# Side-chain substitutions in a minibinder against a TerB family protein

The target was a TerB family tellurite resistance protein from Myxococcota. Its site was a mostly helical surface where hydrophobic side chains lay among acidic and basic ones, and the 69-residue minibinder faced it with helices 1 and 3.

Target sequence: MKIDDLEAHEKLALGGLIRVLIRVDGSFSEAEEEALNAVAEDIGGADALWRVISQSAQELRDDDAIRENAQKVVRPEARTMIRETLEGIALAETIEPSEQRLLDWVDETWGLKS

Starting binder: SGEEREIRQSDAVMLSRYLRYKYRNLGLTDEDIDRVFRQVIGGRPASEATLDEYHEIKKRMDAAVKAKQ

Structure prediction before any mutation:
Amino acid sequence: MKIDDLEAHEKLALGGLIRVLIRVDGSFSEAEEEALNAVAEDIGGADALWRVISQSAQELRDDDAIRENAQKVVRPEARTMIRETLEGIALAETIEPSEQRLLDWVDETWGLKS
Amino acid sequence: SGEEREIRQSDAVMLSRYLRYKYRNLGLTDEDIDRVFRQVIGGRPASEATLDEYHEIKKRMDAAVKAKQ
Repeated sequence: MKIDDLEAHEKLALGGLIRVLIRVDGSFSEAEEEALNAVAEDIGGADALWRVISQSAQELRDDDAIRENAQKVVRPEARTMIRETLEGIALAETIEPSEQRLLDWVDETWGLKS
Repeated sequence: SGEEREIRQSDAVMLSRYLRYKYRNLGLTDEDIDRVFRQVIGGRPASEATLDEYHEIKKRMDAAVKAKQ
């Protein structure tokens, strides 16, 4: 499943959840940059991912908006694609507690696992 | 509401780093990249740039890559 296969609110969820995942105490590591670029190649390319992230930054202005929009994702294939994308980025380094809390929240919200 | 295209500083830092990484891999030097940022945002830090400014930066970096080829 690629970015272009996602519905608009699913693209916003992907972009928004990536922004929450990477935002850790104001740092963005070189390992996370590499992981984001590698993930981009898997899901439609760097330009497509950049548009999804930048559009989500425009429309989803805070974490509450991001989480509210993510709850609207109902298609199992979109939930799985987005969750696997977040995991690929998170595994670039030792997962921080805040990253693990986000992944746990996504799993609970989408009924994936505990 | 006239600042609807402004984004959080953490998002701006992420977009800046993403663009720099991408265009270094496409052959722009750090001087090329810094020149494009300076043209669009002047002396303001990248953390304060707006979304429209990031779209313009990307457009100019695409043009700079094409000009080197």

The effect of each sequence change was inferred by computation, so structures and outcomes alike were predictions rather than measurements. Each variant was made from, and compared with, the best design up to that point, called the working design. A substitution was carried forward only where stated.

## 1. Tyr54Trp

Binder Tyr54, on helix 3, only grazed target Trp50. The Tyr54Trp variant's predicted binding was weaker than that of the working design. No reliable bound arrangement emerged, so its contacts could not be read. The larger indole may have been hard to accommodate beside the target's own tryptophan.

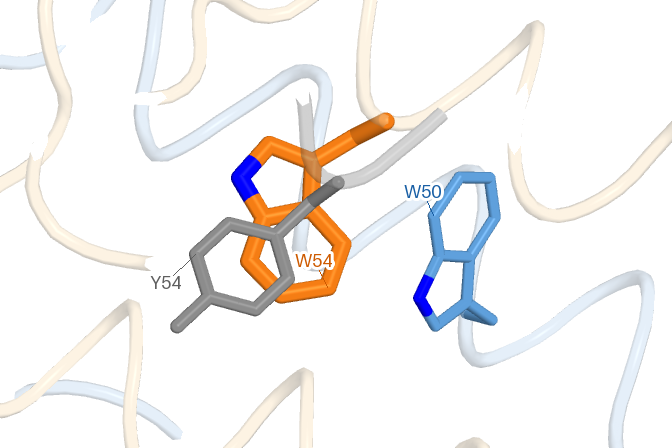
Tyr54Trp beside target Trp50, with the old side chain in gray, the new one in orange and the target in blue. The close-ups each come from a single predicted structure, whose polar contacts are dashed; the text follows the consensus of the predictions, so the two can differ.

## 2. Asp11Gln

On helix 1, binder Asp11 lay against target Arg19 and Ala57 and formed a salt bridge with the arginine. Compared with the working design, Asp11Gln was predicted to bind worse, and its placement became uncertain. Glutamine can form hydrogen bonds but has no charge, which suggested that the ion pair mattered.

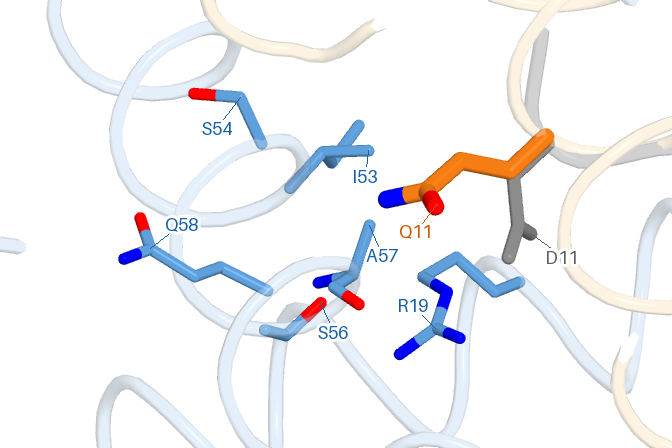
Asp11Gln overlaid on the working design's pose, near target Arg19, Ile53 and Ala57.

## 3. Met14Ile

Binder Met14, on helix 1, nestled against target Arg19, Ile22 and Phe28. With Met14Ile in place, the binder was expected to roughly match the working design. Isoleucine kept the Arg19 and Ile22 contacts but missed Phe28. The shorter, branched side chain apparently supplied enough hydrophobic packing to be tolerated.

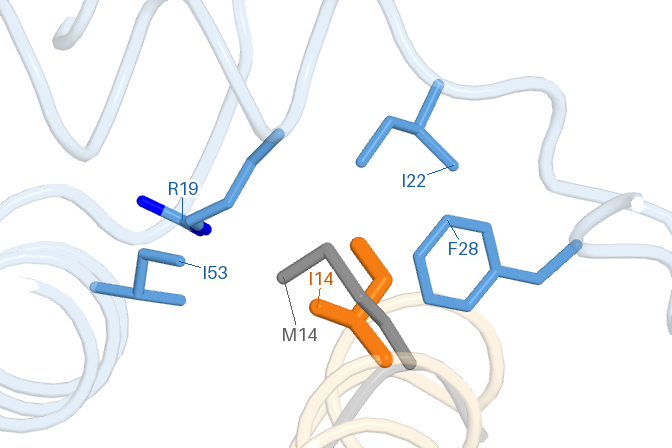
Met14Ile among target Arg19, Ile22, Phe28 and Ile53.

## 4. Tyr18Met

Binder Tyr18, on helix 1, touched target Leu36, Ala46 and Trp50 and hydrogen-bonded to the Ala46 backbone. For Tyr18Met, computed binding was far stronger than that of the working design, and the substitution was kept.

Methionine gave up Ala46 but contacted target Leu36, Leu49, Trp50 and Ile53. Binder Leu15 also gained a backbone hydrogen bond to Trp50 and contact with Ile53, while binder Lys58 settled against target Asp47. A flexible, nonpolar chain probably fitted this hydrophobic patch better than a rigid phenol, letting the binder seat more closely.

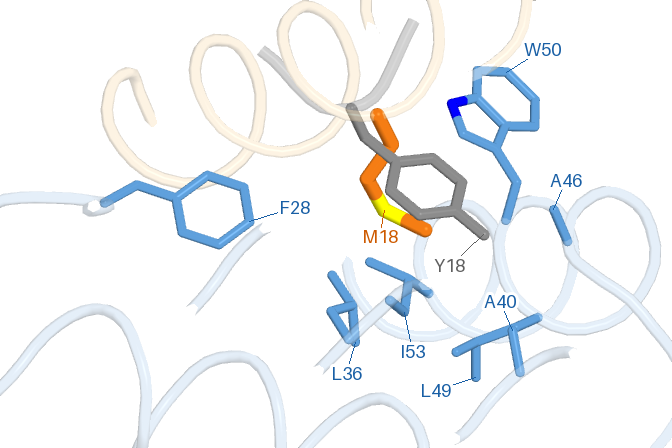
Tyr18Met with target Leu36, Ala46, Leu49, Trp50 and Ile53.

## 5. Tyr21Arg

Further along helix 1, binder Tyr21 rested on target Glu33, Glu34 and Asn37. Against the working design, Tyr21Arg came out about equivalent in predicted binding. Arginine touched Glu33 and Asn37 and formed a salt bridge with Glu33, but the Glu34 contact disappeared, as did binder Lys58's packing against target Asp47. The new ion pair may simply have offset those losses.

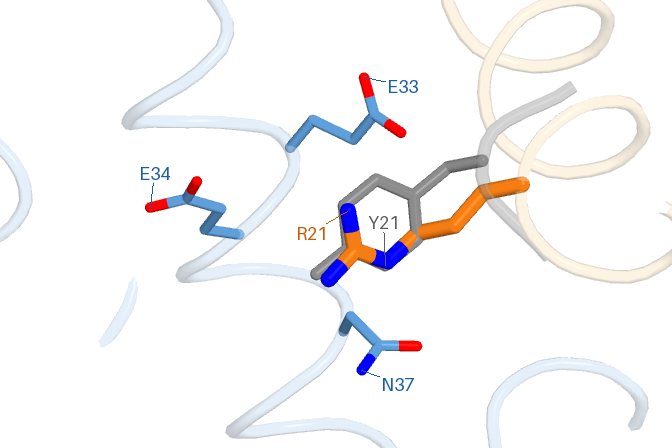
Tyr21Arg beside target Glu33, Glu34 and Asn37.

## 6. Asp11Tyr

Binder Asp11 still paired with target Arg19 and touched Ala57. With Asp11Tyr in place, the binder was predicted to fall far short of the working design, and it could not be placed on the target with confidence. Tyrosine removed the negative charge and added a bulky ring, either of which could have disturbed the fit.

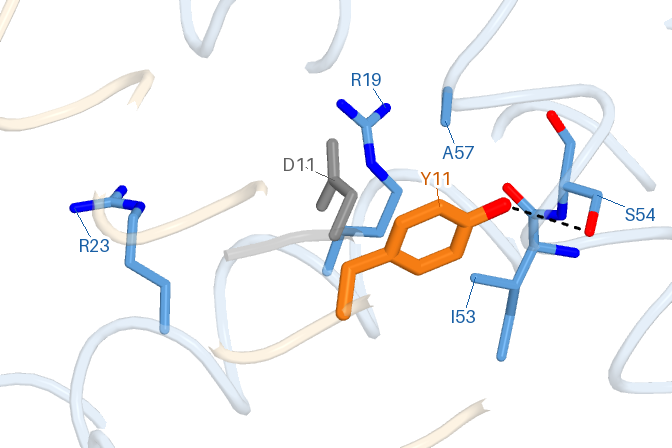
Asp11Tyr near target Arg19, Arg23, Ile53 and Ala57.

## 7. Ser10Gln

Binder Ser10, on helix 1, touched target Arg23. The Ser10Gln variant's modelled binding was on par with that of the working design. Glutamine kept that contact. Elsewhere, binder Ile7 left target Ala57, and binder Arg8 lost both its salt bridge to target Asp63 and its unfavorable proximity to target Arg19. These changes may have been minor or may have cancelled out.

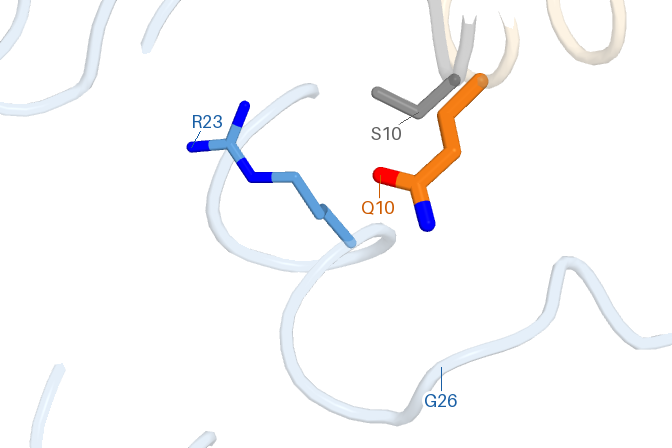
Ser10Gln beside target Arg23 and Gly26.

## 8. Tyr21Glu

Glutamate replaced binder Tyr21, whose ring lay across target Glu33, Glu34 and Asn37. Relative to the working design, the prediction for Tyr21Glu was worse. That packing vanished, the new carboxylate sat close to Glu33, and binder Lys58 no longer packed against target Asp47. Since arginine had been tolerated here, repulsion from the acidic patch was a likely cause.

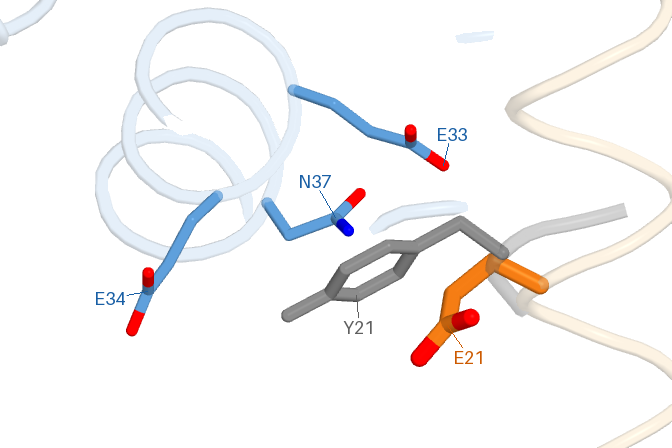
Tyr21Glu facing target Glu33, Glu34 and Asn37.

## 9. Met14Leu

Binder Met14 by now contacted target Arg19, Ile22, Phe28 and Ile53. With Met14Leu in place, the binder was predicted to outbind the working design, and the substitution was carried forward. Leucine touched the same residues, so the contacts alone did not explain the gain. It may have filled the space with less flexibility than methionine, and with a shape better suited to it than isoleucine's.

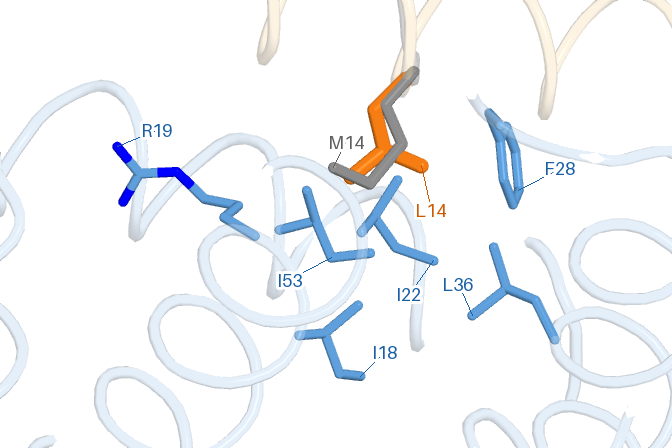
Met14Leu among target Arg19, Ile22, Phe28 and Ile53.

## 10. His55Asp

On helix 3, binder His55 leaned on target Trp50 and hydrogen-bonded to Ser54. Expected binding for His55Asp was weaker than that of the working design. Aspartate made no consistent target contact, and binder Lys58 lost its packing and salt bridge with target Asp47, although binder Arg5 picked up target Gln58. The short, charged side chain was probably a poor substitute for a ring against tryptophan.

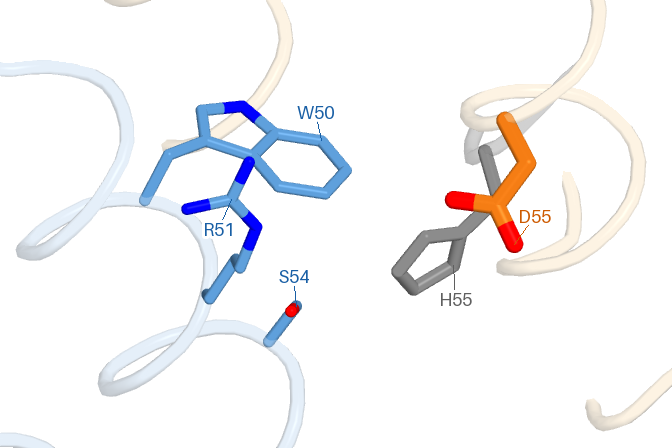
His55Asp near target Trp50, Arg51 and Ser54.

## 11. His55Tyr

Tyrosine was next tried in place of binder His55, the partner of target Trp50 and Ser54. Set against the working design, His55Tyr was computed to bind about equally well. It preserved both the Trp50 packing and the Ser54 hydrogen bond, though binder Lys58's packing against target Asp47 was lost. Either polar aromatic ring seemed able to do this job.

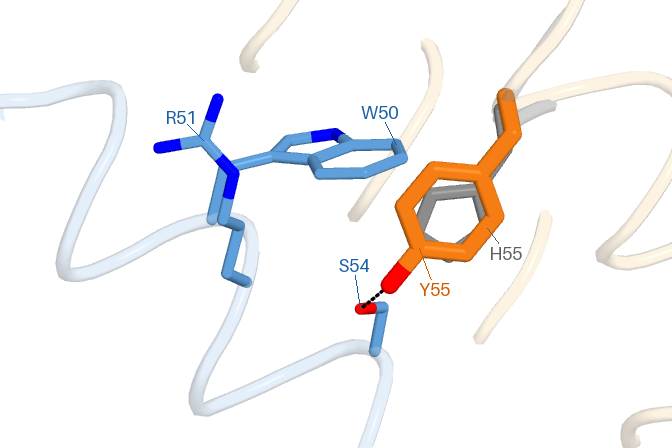
His55Tyr with target Trp50, Arg51 and Ser54.

## 12. Met18Gln

Binder Met18 sat among target Leu36, Leu49, Trp50 and Ile53. With Met18Gln in place, the binder was expected to underperform the working design. Glutamine retained Leu36 and Trp50 but lost Leu49 and Ile53. The two side chains are similar in length, so the likely problem was a polar amide in hydrophobic surroundings.

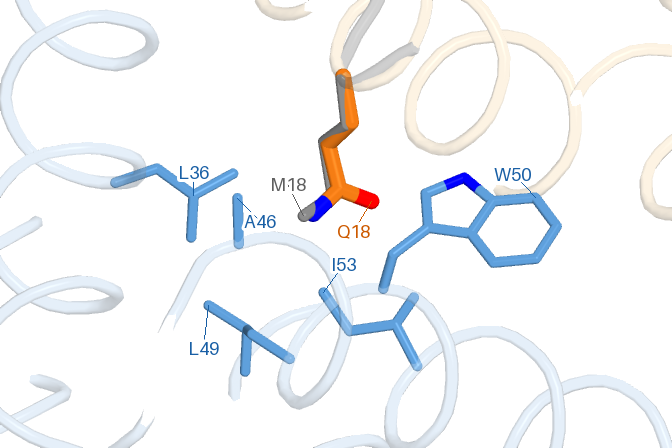
Met18Gln among target Leu36, Leu49, Trp50 and Ile53.

## 13. Asp11Leu

Leucine replaced binder Asp11, which touched target Ala57 and was salt-bridged to Arg19. Predicted binding for Asp11Leu was far weaker than that of the working design, with no dependable bound structure. Leucine branches much as aspartate does but cannot pair with arginine, which pointed to lost charge and polarity more than to bulk alone.

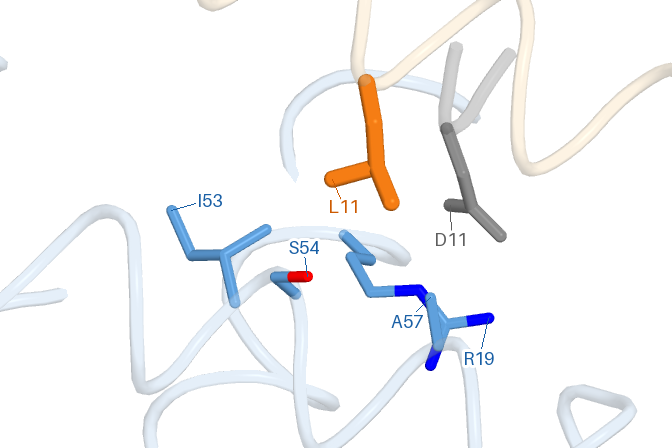
Asp11Leu near target Arg19, Ile53, Ser54 and Ala57.

## 14. Asp11Tyr

Tyrosine was tried again at binder Asp11, still in contact with target Arg19 and Ala57, this time with Leu14 in the binder. Versus the working design, Asp11Tyr was predicted to be far worse. The binding arrangement was again unresolved, and the nearby leucine apparently could not make up for the missing salt bridge.

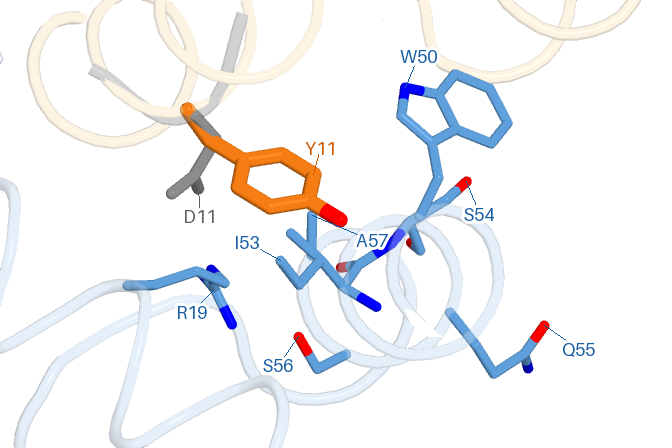
Asp11Tyr overlaid on the working design's pose, near target Arg19, Ile53 and Ala57.

## 15. Tyr54Leu

Binder Tyr54 now lay against target Trp50. With Tyr54Leu in place, the binder was predicted to outbind the working design by a wide margin, and the substitution was kept.

Leucine also contacted Trp50, and the differences appeared elsewhere. Binder Ile7 gained target Arg23, while binder Glu3 and Glu4 approached the like-charged target Asp63 and Asp62. Binder Arg8 moved away from target Arg19 and lost its salt bridge to Asp63, and binder Lys58 stopped packing against target Asp47. These mixed changes did not clearly explain the gain. Given the tryptophan result, a smaller side chain may have let helix 3 sit more comfortably beside Trp50.

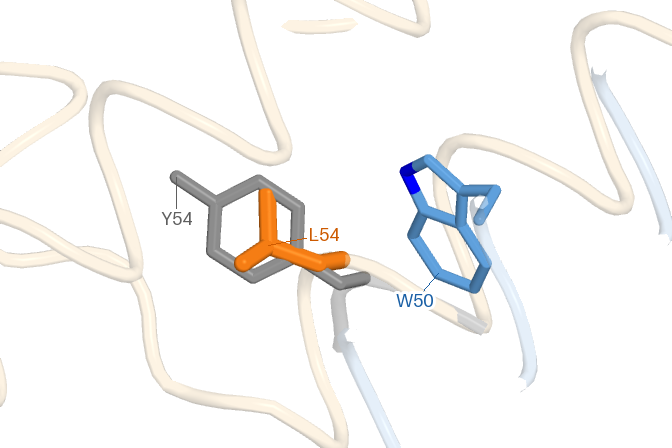
Tyr54Leu beside target Trp50.

## 16. Ser10Gln

Binder Ser10, still touching target Arg23, was changed to glutamine in this newer background. Modelled binding for Ser10Gln was about level with that of the working design. The Arg23 contact persisted, while binder Leu14 lost touch with target Ile53. The longer polar chain found no new partner, which probably explained the lack of benefit.

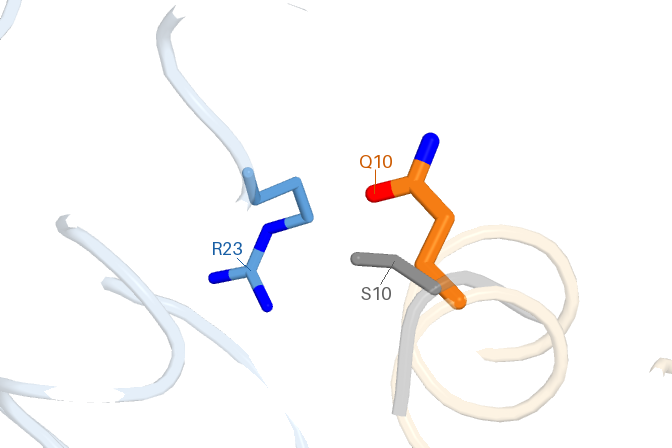
Ser10Gln next to target Arg23.

## 17. Lys58Arg

Binder Lys58, on helix 3, formed a salt bridge with target Asp47, touched Trp50 and lay near the like-charged Arg51. Compared with the working design, Lys58Arg was predicted to be roughly equivalent. Arginine reproduced each of these interactions, suggesting that either long, positive side chain could serve.

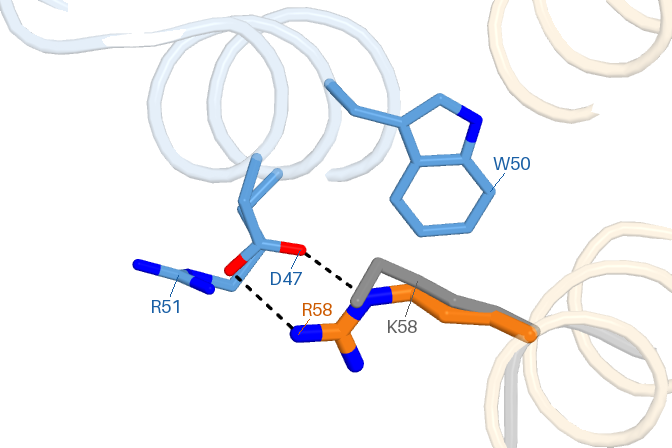
Lys58Arg with target Asp47, Trp50 and Arg51.

## The final design and what this target wants

The best design was variant 15, which carried Tyr18Met, Met14Leu and Tyr54Leu. It was predicted to bind far better than the start, with a confidently modelled interface.

Final binder: SGEEREIRQSDAVLLSRMLRYKYRNLGLTDEDIDRVFRQVIGGRPASEATLDELHEIKKRMDAAVKAKQ

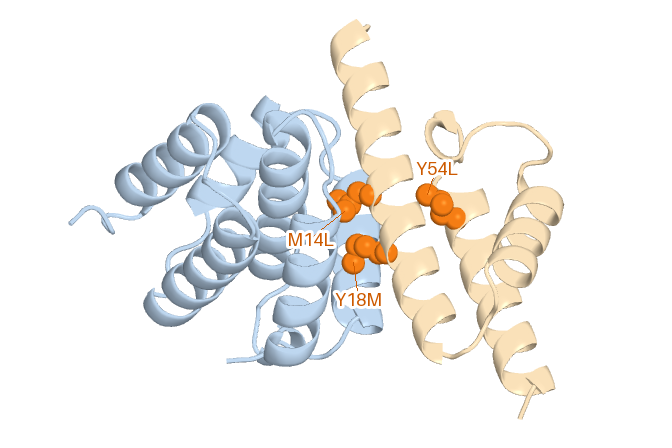
The final complex, with the target in pale blue, the binder in pale orange and the side chains that differ from the start as orange spheres.

On binder helix 1, the predictions favored aspartate at position 11 opposite target Arg19, leucine at 14 against target Ile22 and Phe28, and methionine at 18 in the target patch formed by Leu36, Leu49, Trp50 and Ile53. On helix 3, they favored surrounding target Trp50 with leucine at 54, histidine or tyrosine at 55, and lysine or arginine at 58, which also paired with target Asp47. Binder Leu15 and Leu19 added packing, and Arg17 and Lys22 added salt bridges, but none of these was varied.

Binder position 10 tolerated serine or glutamine, and 21 tolerated tyrosine or arginine. The predictions argued against acidic residues at 21 or 55, tyrosine or glutamine at 18, large aromatic rings at 54 and, above all, neutral replacements for Asp11.